Substitutions in a minibinder against a Streptomycetaceae recombinase family protein

The target was a recombinase family protein from Streptomycetaceae, or possibly one domain of it: MMLNQSDRPPVGRVPVALYTATSNDATAHLLTSYARAFAEARDWTVTLATVDNDPTRPLDQRPGWQIVIDALNARTIKGVITWTRDMVTGGQADLAAEAFDRLATVLGDRGGFIAAASGHDDSHAPGNPLRPSPHLRTPDR

The starting design was an 80-residue minibinder: SLEEKKETLEVIEYIIDSGALLYFNLSEVEFAKNVLEQIIKDLKKDLGNPMARRLYKIAKRQLKIVKKRLREVIAELARQ

Folding the sequences together gives this model.
């Protein structure tokens, strides 16, 4: 039985945006699919997806990120799902965790959150305990 | 580029290992298949390069898994 039947409320409780920064179009498409799966596992609703093609550019100069921020300010999303921390920090991997935590704090002060799907890092998401992306067993190979 | 292919295969590997492929719809599984087929085609042109050979083997293995999942999705849709 599908939980999204017409006589039930929508299964998603938290509206989120999917965001990636990569110049690799195939990767962007696949990561959008993965992030959608990540959100579904947590009962989040994906309301938009955007991609920037230069992960080295500062966040305030990225048109896709501006769309995410505008949606957050308009309250059409509450959270952002990205792939890796360094996609939103533009920095070296060894500094990405600190910069990511600062970004998460800034978003949290505005009532939002950000999660990095590649490490299952949704610790900054409101009230929804992290579940590994699948509770299901790894499919047979 | 070879680095772009490596990145793509790493993402697909994570999708497989995490179990996320079970949540992909038909078009998403088909896209993954098409991407792998193109990567394999391109890598065949560069098998003298050791990195390309390694990525080729990975892509072939991933393609088997994705094709199996595609058959499962098609079968599920046929039962609806």

The site centred on a target helix that includes Leu30, Ser33, Tyr34 and Arg36, together with nearby loops. The binder's first helix lay against it, running from target Asn24 toward Tyr34 and Trp83. A binder loop carrying Ala20, Tyr23 and Phe24 led into the second helix, where Glu28, Phe31 and Val35 faced the same target helix.

Nothing was measured at the bench, and all structures and effects on binding are a model's predictions. Each trial made two substitutions in the parent, the best design up to that point.

Trial 1 changed isoleucine 12 to valine and glycine 19 to leucine, and ranked far worse than the starting design. Binder Ile12 had rested against target Leu30, while Gly19 had no consistent partner. The variant could not be placed reliably on the target, so there were no new contacts to interpret. Valine may have left a gap, or the loop may have needed glycine's backbone freedom.

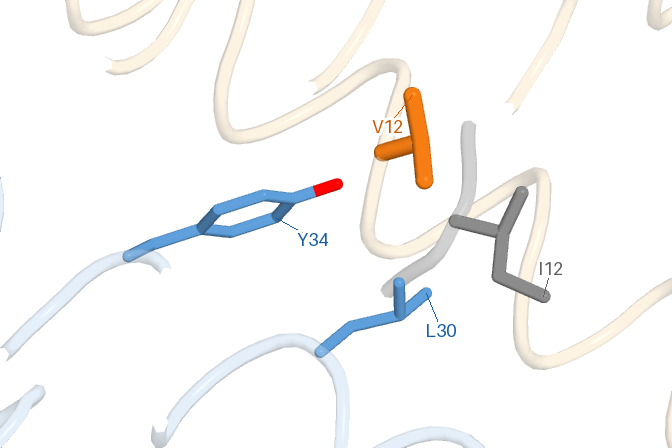
Isoleucine 12 to valine, with the old side chain in gray, the new one in orange, and target Leu30 and Tyr34 in blue. The close-ups each come from a single predicted structure, whose polar contacts are dashed; the text counts only contacts that most of the models share.

In trial 2, glutamate 7 to arginine and glutamate 28 to proline came out behind in the prediction. Arg7 lost the hydrogen bond to target Asn24, and Pro28 still met target Ser33 but could not form the salt bridge to Arg36. The binder shifted, losing backbone hydrogen bonds between its Glu4 and target Asn24 and between its Tyr23 and target Arg36.

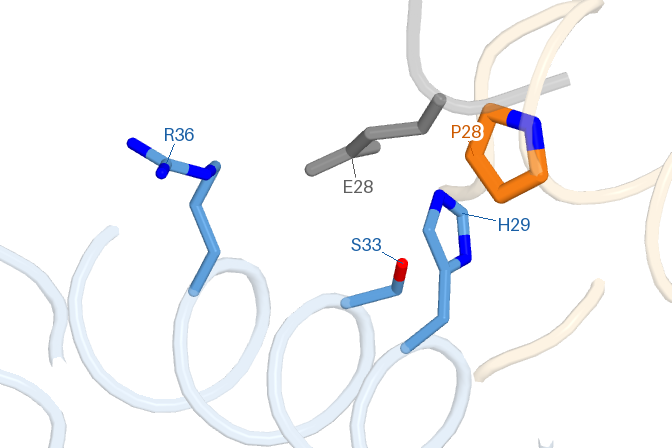
Glutamate 28 to proline, beside target His29, Ser33 and Arg36.

Trial 3, glutamate 4 to serine with phenylalanine 31 to tyrosine, ranked about level with the parent and was not kept. Ser4 retained the backbone hydrogen bond with target Asn24 and also bonded to it through its side chain. In a shifted pose, Tyr31 stayed against target His29 and Leu30 but left Ala26. The gain and loss may have cancelled, or both may have mattered little.

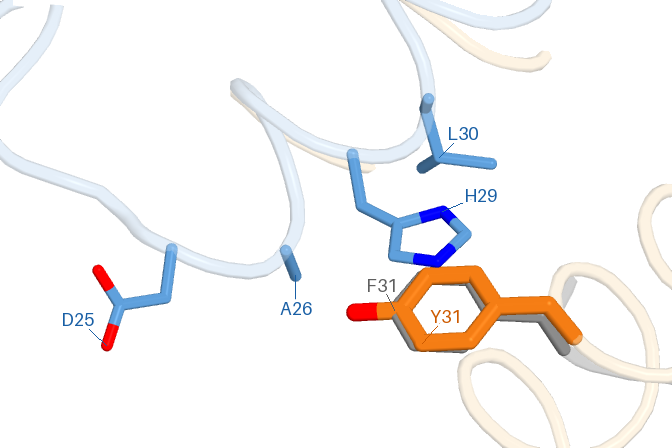
Phenylalanine 31 to tyrosine, with target Ala26, His29 and Leu30.

With glutamate 4 to aspartate and tyrosine 23 to arginine in trial 4, predicted affinity was about unchanged, and the parent stayed. Asp4 held on to target Asn24. Arg23 preserved the contacts with target Arg36 and Ala37, reached Ala41 and formed a salt bridge with Glu40. These additions brought no evident benefit, perhaps because pairing surface charges barely repays the cost of displacing their water.

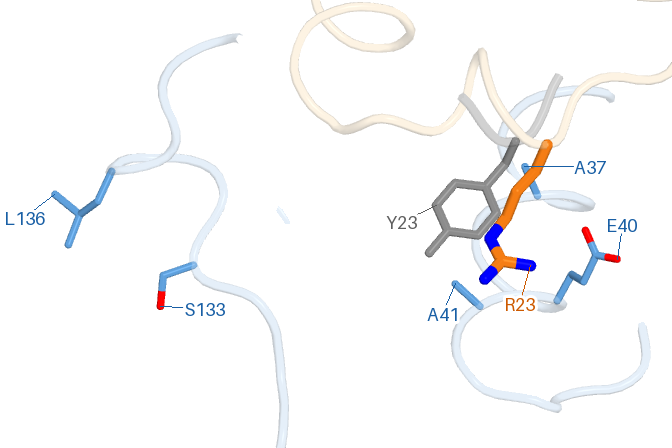
Tyrosine 23 to arginine, near target Ala37, Glu40 and Ala41.

Trial 5 combined leucine 22 to phenylalanine with glutamate 28 to leucine, and predicted affinity fell steeply. Where Leu22 had only grazed target Arg137, Phe22 lay against Thr138 and Pro139. Leu28 contacted target His29 and Ser33, but target Arg36 lost both its salt bridge and its backbone hydrogen bond with binder Tyr23. The added nonpolar contact apparently could not make up for those polar links.

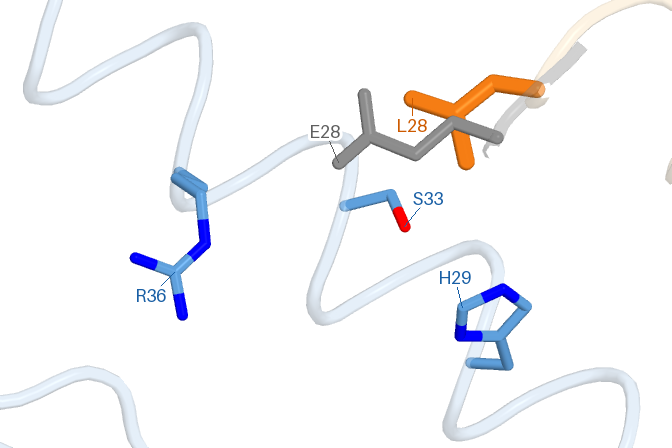
Glutamate 28 to leucine, facing target His29, Ser33 and Arg36.

In trial 6, serine 18 to tryptophan and isoleucine 39 to methionine came out ahead in the prediction, and this design became the parent. Ser18 had scarcely reached target Tyr34. Trp18 settled against Tyr34 and His120 of the target, and its backbone hydrogen bonded to that of Arg137. Binder Tyr23 also gained contact with target Glu40. Position 39 had no regular target contact before or after, making position 18 the likelier cause, though it was not tested alone.

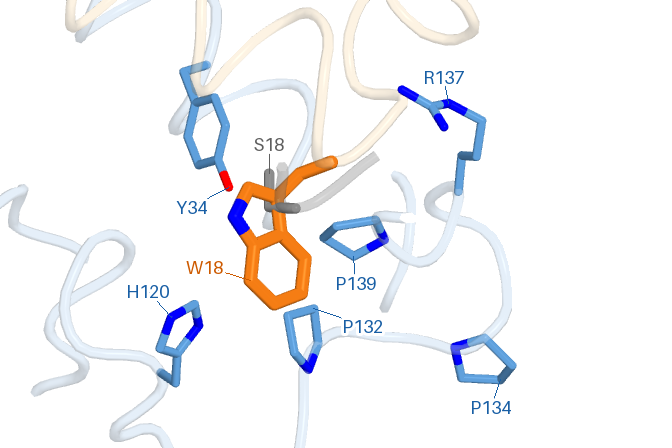
Serine 18 to tryptophan, among target Tyr34, His120 and Arg137.

Trial 7 changed isoleucine 12 to phenylalanine and glutamate 28 to aspartate, giving a far poorer predicted binder than the new parent. Phe12 still met target Leu30, and Asp28 kept the salt bridge to target Arg36 while hydrogen bonding to Ser33. However, the binder moved, parting its Trp18 from target His120 and costing its Tyr23 the links to target Arg36 and Glu40. The bulkier ring, the shorter acid or both may have forced that movement.

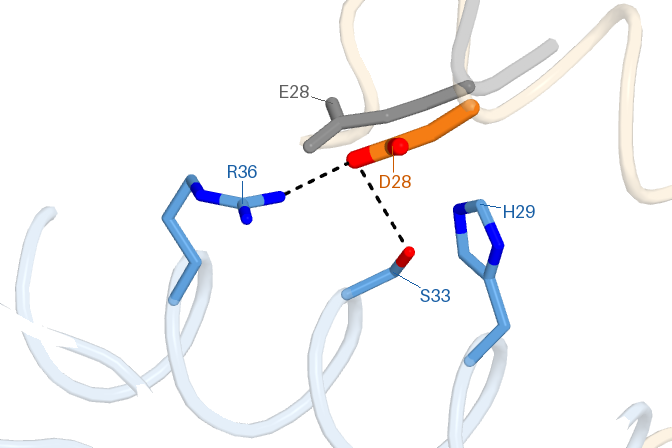
Glutamate 28 to aspartate, with target His29, Ser33 and Arg36.

Tryptophan 18 to threonine and isoleucine 65 to threonine ranked worse in trial 8. Thr18 only brushed target Tyr34 and Leu130 and gave up His120 and Arg137, although binder Val11 gained contact with target Trp83. The losses at position 18 offer a likely explanation. Position 65 did not engage the target, but a polar residue there could have affected the binder's own fold.

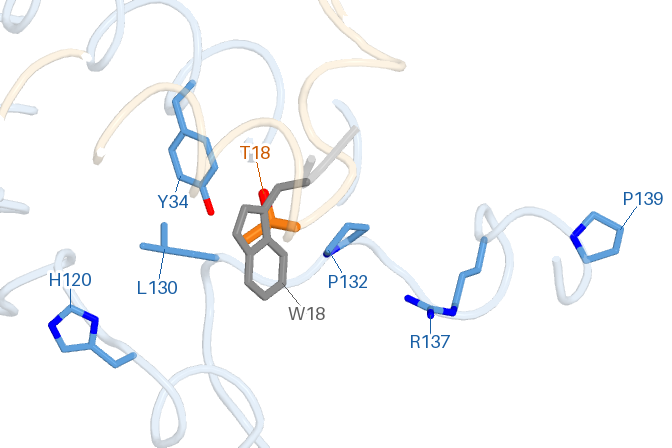
Tryptophan 18 to threonine, near target Tyr34, His120, Leu130 and Arg137.

Trial 9 changed glutamate 13 to glutamine and tryptophan 18 to aspartate, and predicted affinity rose. Asp18 lost tryptophan's backbone bond to target Arg137 but stayed against Tyr34, and formed hydrogen bonds with target Tyr34, His120 and His135. A carboxylate readily accepts such bonds from tyrosine and histidine, which suggests that this patch favored polar pairing over bulk. Position 13 remained without a lasting target contact, though removing its charge may have contributed. Both substitutions joined Met39 in the new parent.

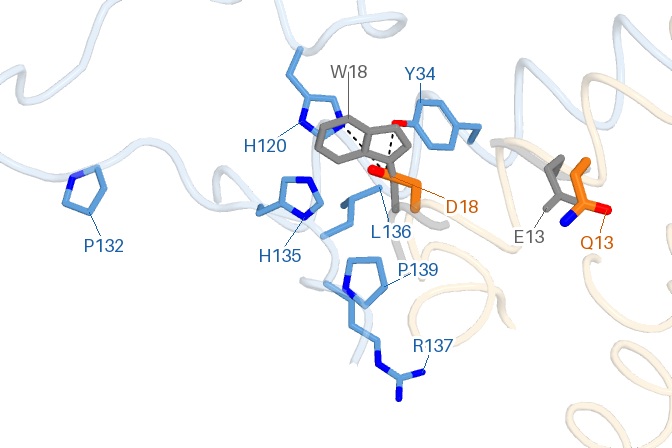
Tryptophan 18 to aspartate and glutamate 13 to glutamine, with target Tyr34, His120 and His135.

In trial 10, phenylalanine 24 to leucine and glutamate 28 to aspartate made a poorer predicted binder. Leu24 touched target Ser33 but no longer Tyr34. Asp28 hydrogen bonded to target His29 and Ser33 instead of pairing with Arg36, which also lost its backbone bond with binder Tyr23. Both replacements seemed to lack the reach of the originals.

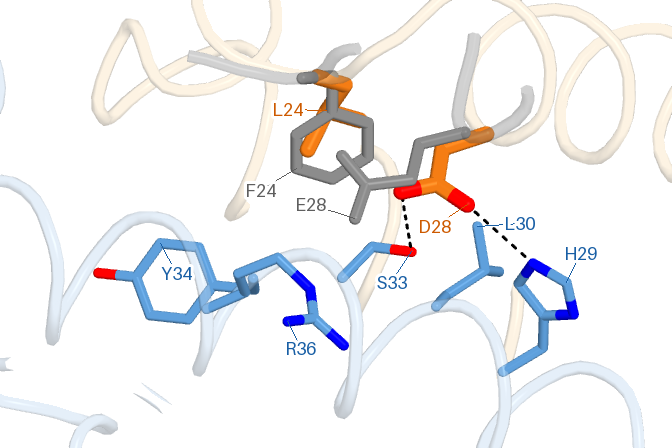
Glutamate 28 to aspartate and phenylalanine 24 to leucine, along target His29, Ser33, Tyr34 and Arg36.

Trial 11, glutamate 4 to aspartate with aspartate 17 to glutamate, ranked worse. Asp4 kept the backbone hydrogen bond with target Asn24 and also leaned against that residue. Position 17 traded a faint contact with target Pro139 for one with Arg137, which binder Asp18 now touched too. These contacts do not explain the decline.

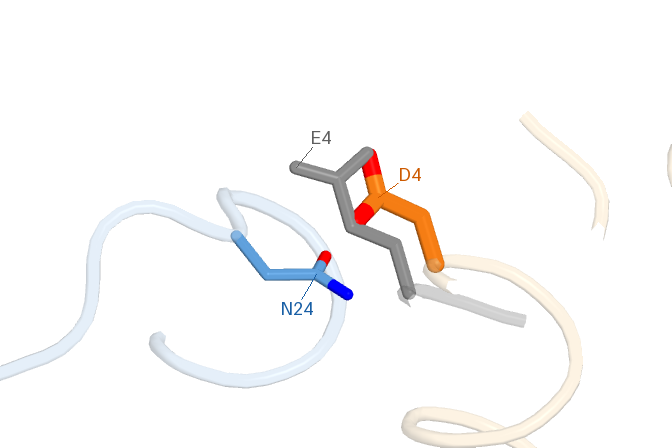
Glutamate 4 to aspartate, next to target Asn24.

Threonine 8 to valine and tyrosine 14 to histidine came out roughly even with the parent in trial 12 and were not carried forward. Lacking a hydroxyl, Val8 lost the hydrogen bonds to target Asn24 and Thr27, and binder Glu7 lost its bond to Asn24 as well. His14 gave up a bond to the backbone of target Gly119, but stayed against Tyr34 and Trp83 and added Ser118. The missing bonds may have been worth little, or the new contacts may have compensated.

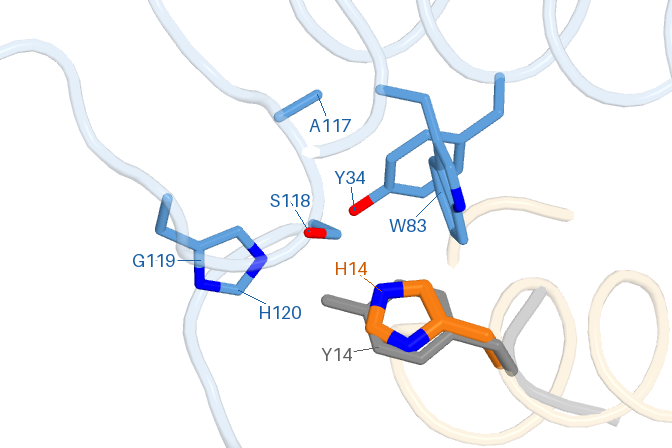
Tyrosine 14 to histidine, among target Tyr34, Trp83, Ser118 and Gly119.

Trial 13 changed glutamate 7 to asparagine and aspartate 18 to glycine, and predicted affinity fell. Neither new residue held a stable target contact. Glycine had no side chain to offer target Tyr34, His120 and His135, while target Asn24 lost its hydrogen bonds with binder positions 4, 7 and 8. Either set of losses could have contributed.

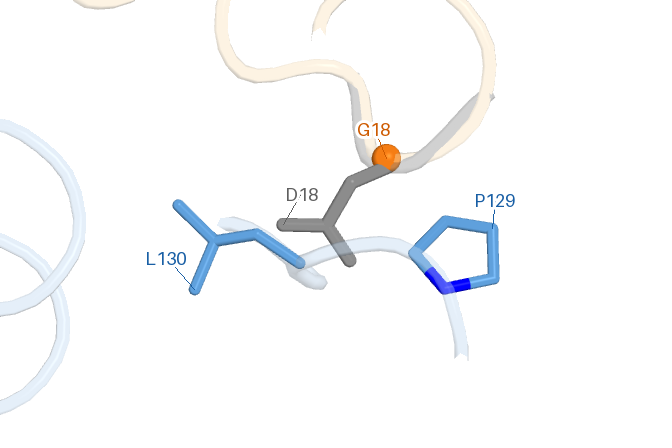
Aspartate 18 to glycine near target Pro129 and Leu130, with the old binder overlaid on the new pose.

In trial 14, aspartate 18 to phenylalanine and glutamate 28 to methionine came out far behind in the prediction. The binder changed position, and Phe18 exchanged aspartate's hydrogen bonds for contact with target His120 and Pro134 and a backbone bond with Arg131. Met28 kept only target Ser33, and target Arg36 lost both the salt bridge and its bond with binder Tyr23. Disrupting both polar patches at once plausibly accounts for the size of the drop.

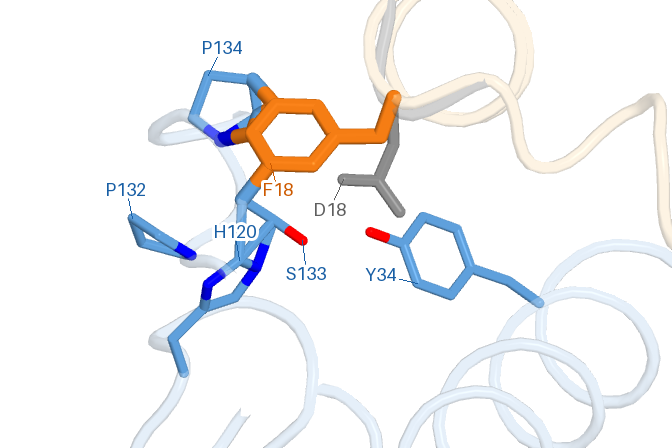
Aspartate 18 to phenylalanine near target Tyr34, His120 and Pro134, with the old binder overlaid on the new pose.

Trial 15 paired glutamate 7 to arginine with glutamate 28 to serine and ranked worse. Arg7 found no regular partner, and binder Glu4 and Thr8 also lost their bonds with target Asn24. Ser28 hydrogen bonded to target Ser33 but, being short and neutral, could not replace the salt bridge to Arg36. Binder Tyr23 again lost its backbone bond with that arginine.

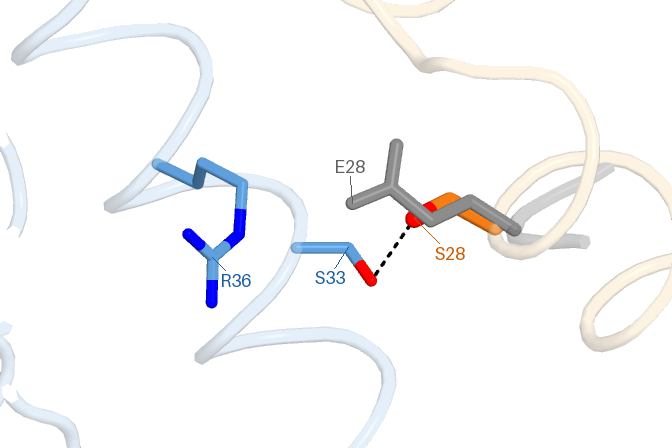
Glutamate 28 to serine, beside target Ser33 and Arg36.

After alanine 20 to leucine and phenylalanine 24 to methionine in trial 16, predicted affinity fell sharply. Leu20 reached target Ala37 as well as Tyr34, but Met24 left Tyr34 and only skimmed target Ser33. Binder Asp18 no longer sat closely against Tyr34, and binder Glu7 lost its bond to target Asn24, although Val11 gained target Leu30 and Trp83. Crowding at position 20 or loss of the ring at 24 may have spoiled the fit around the target tyrosine.

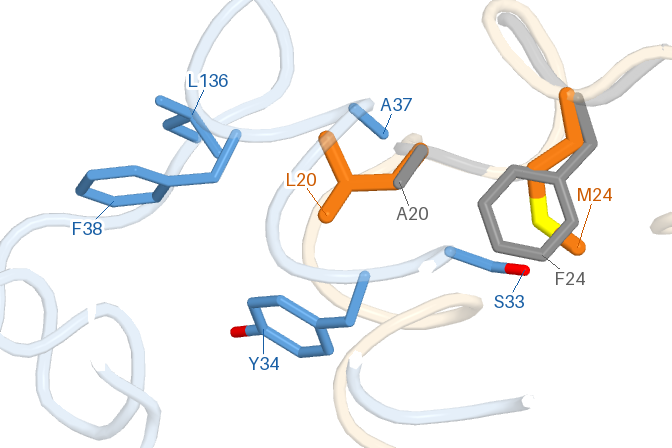
Alanine 20 to leucine and phenylalanine 24 to methionine near target Ser33, Tyr34 and Ala37, with the old binder overlaid on the new pose.

Trial 17, aspartate 18 to leucine with glutamate 28 to tyrosine, gave a much poorer predicted binder. Leu18 still touched target Tyr34 but could not make aspartate's hydrogen bonds. Tyr28 lay against target Ser33 and Arg36, with a hydrogen bond replacing the salt bridge, and binder Tyr14 lost its contacts with target Tyr34 and Gly119. Occupying these two sites with neutral side chains was apparently not enough.

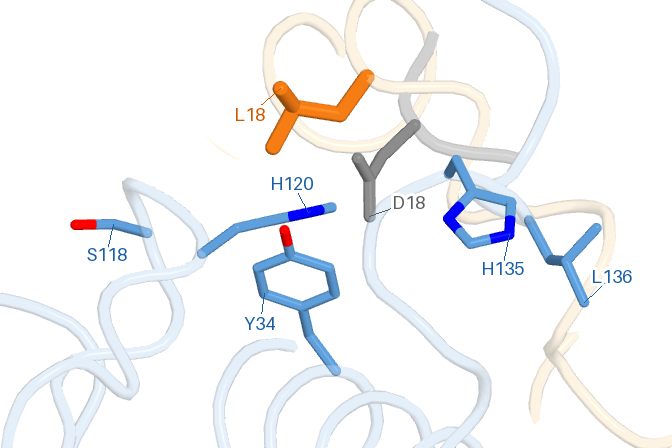
Aspartate 18 to leucine, with target Tyr34, His120 and His135.

The best design overall came from trial 9 and ranked far better than the start. It carried glutamate 13 to glutamine, serine 18 to aspartate and isoleucine 39 to methionine: SLEEKKETLEVIQYIIDDGALLYFNLSEVEFAKNVLEQMIKDLKKDLGNPMARRLYKIAKRQLKIVKKRLREVIAELARQ

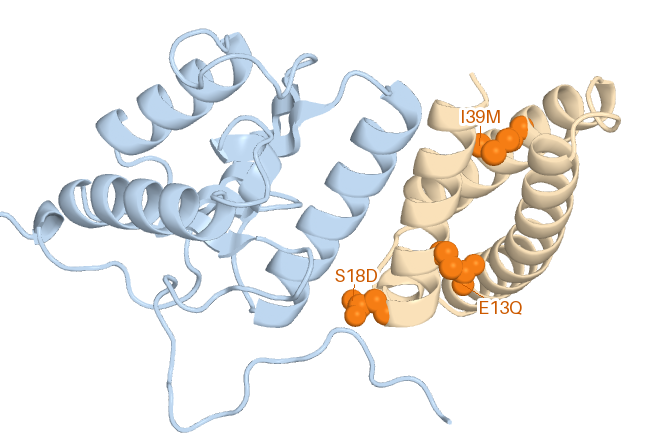
The final complex, with the target in pale blue, the binder in pale orange and the side chains that differ from the start as orange spheres.

The predictions favored a nonpolar contact surface supported by two well-placed acids, although the paired substitutions make each assignment an inference. At binder position 18, the preferred design had aspartate, bonding to target Tyr34, His120 and His135, while the tryptophan design outranked those with serine or threonine. At position 28 the predictions favored glutamate, whose length and charge suited target Arg36. Every design that replaced it fell behind, even with aspartate, and most also lost the backbone bond between binder Tyr23 and that arginine.

The favored packing placed binder Val11, Ile12, Ile15, Phe31 and Val35 over the target surface around Ala26, Leu30 and Leu31. Around target Tyr34 it kept binder rings at 14 and 24 and a small alanine at 20, just after Gly19. Designs that resized binder Ile12, replaced Phe24 or Glu7, or enlarged Gly19 or Ala20 all ranked lower, so the predictions argue against those changes. Some substitutions at binder positions 4, 8, 14, 23 and 31 were tolerated, but none brought a predicted gain, even with an added salt bridge.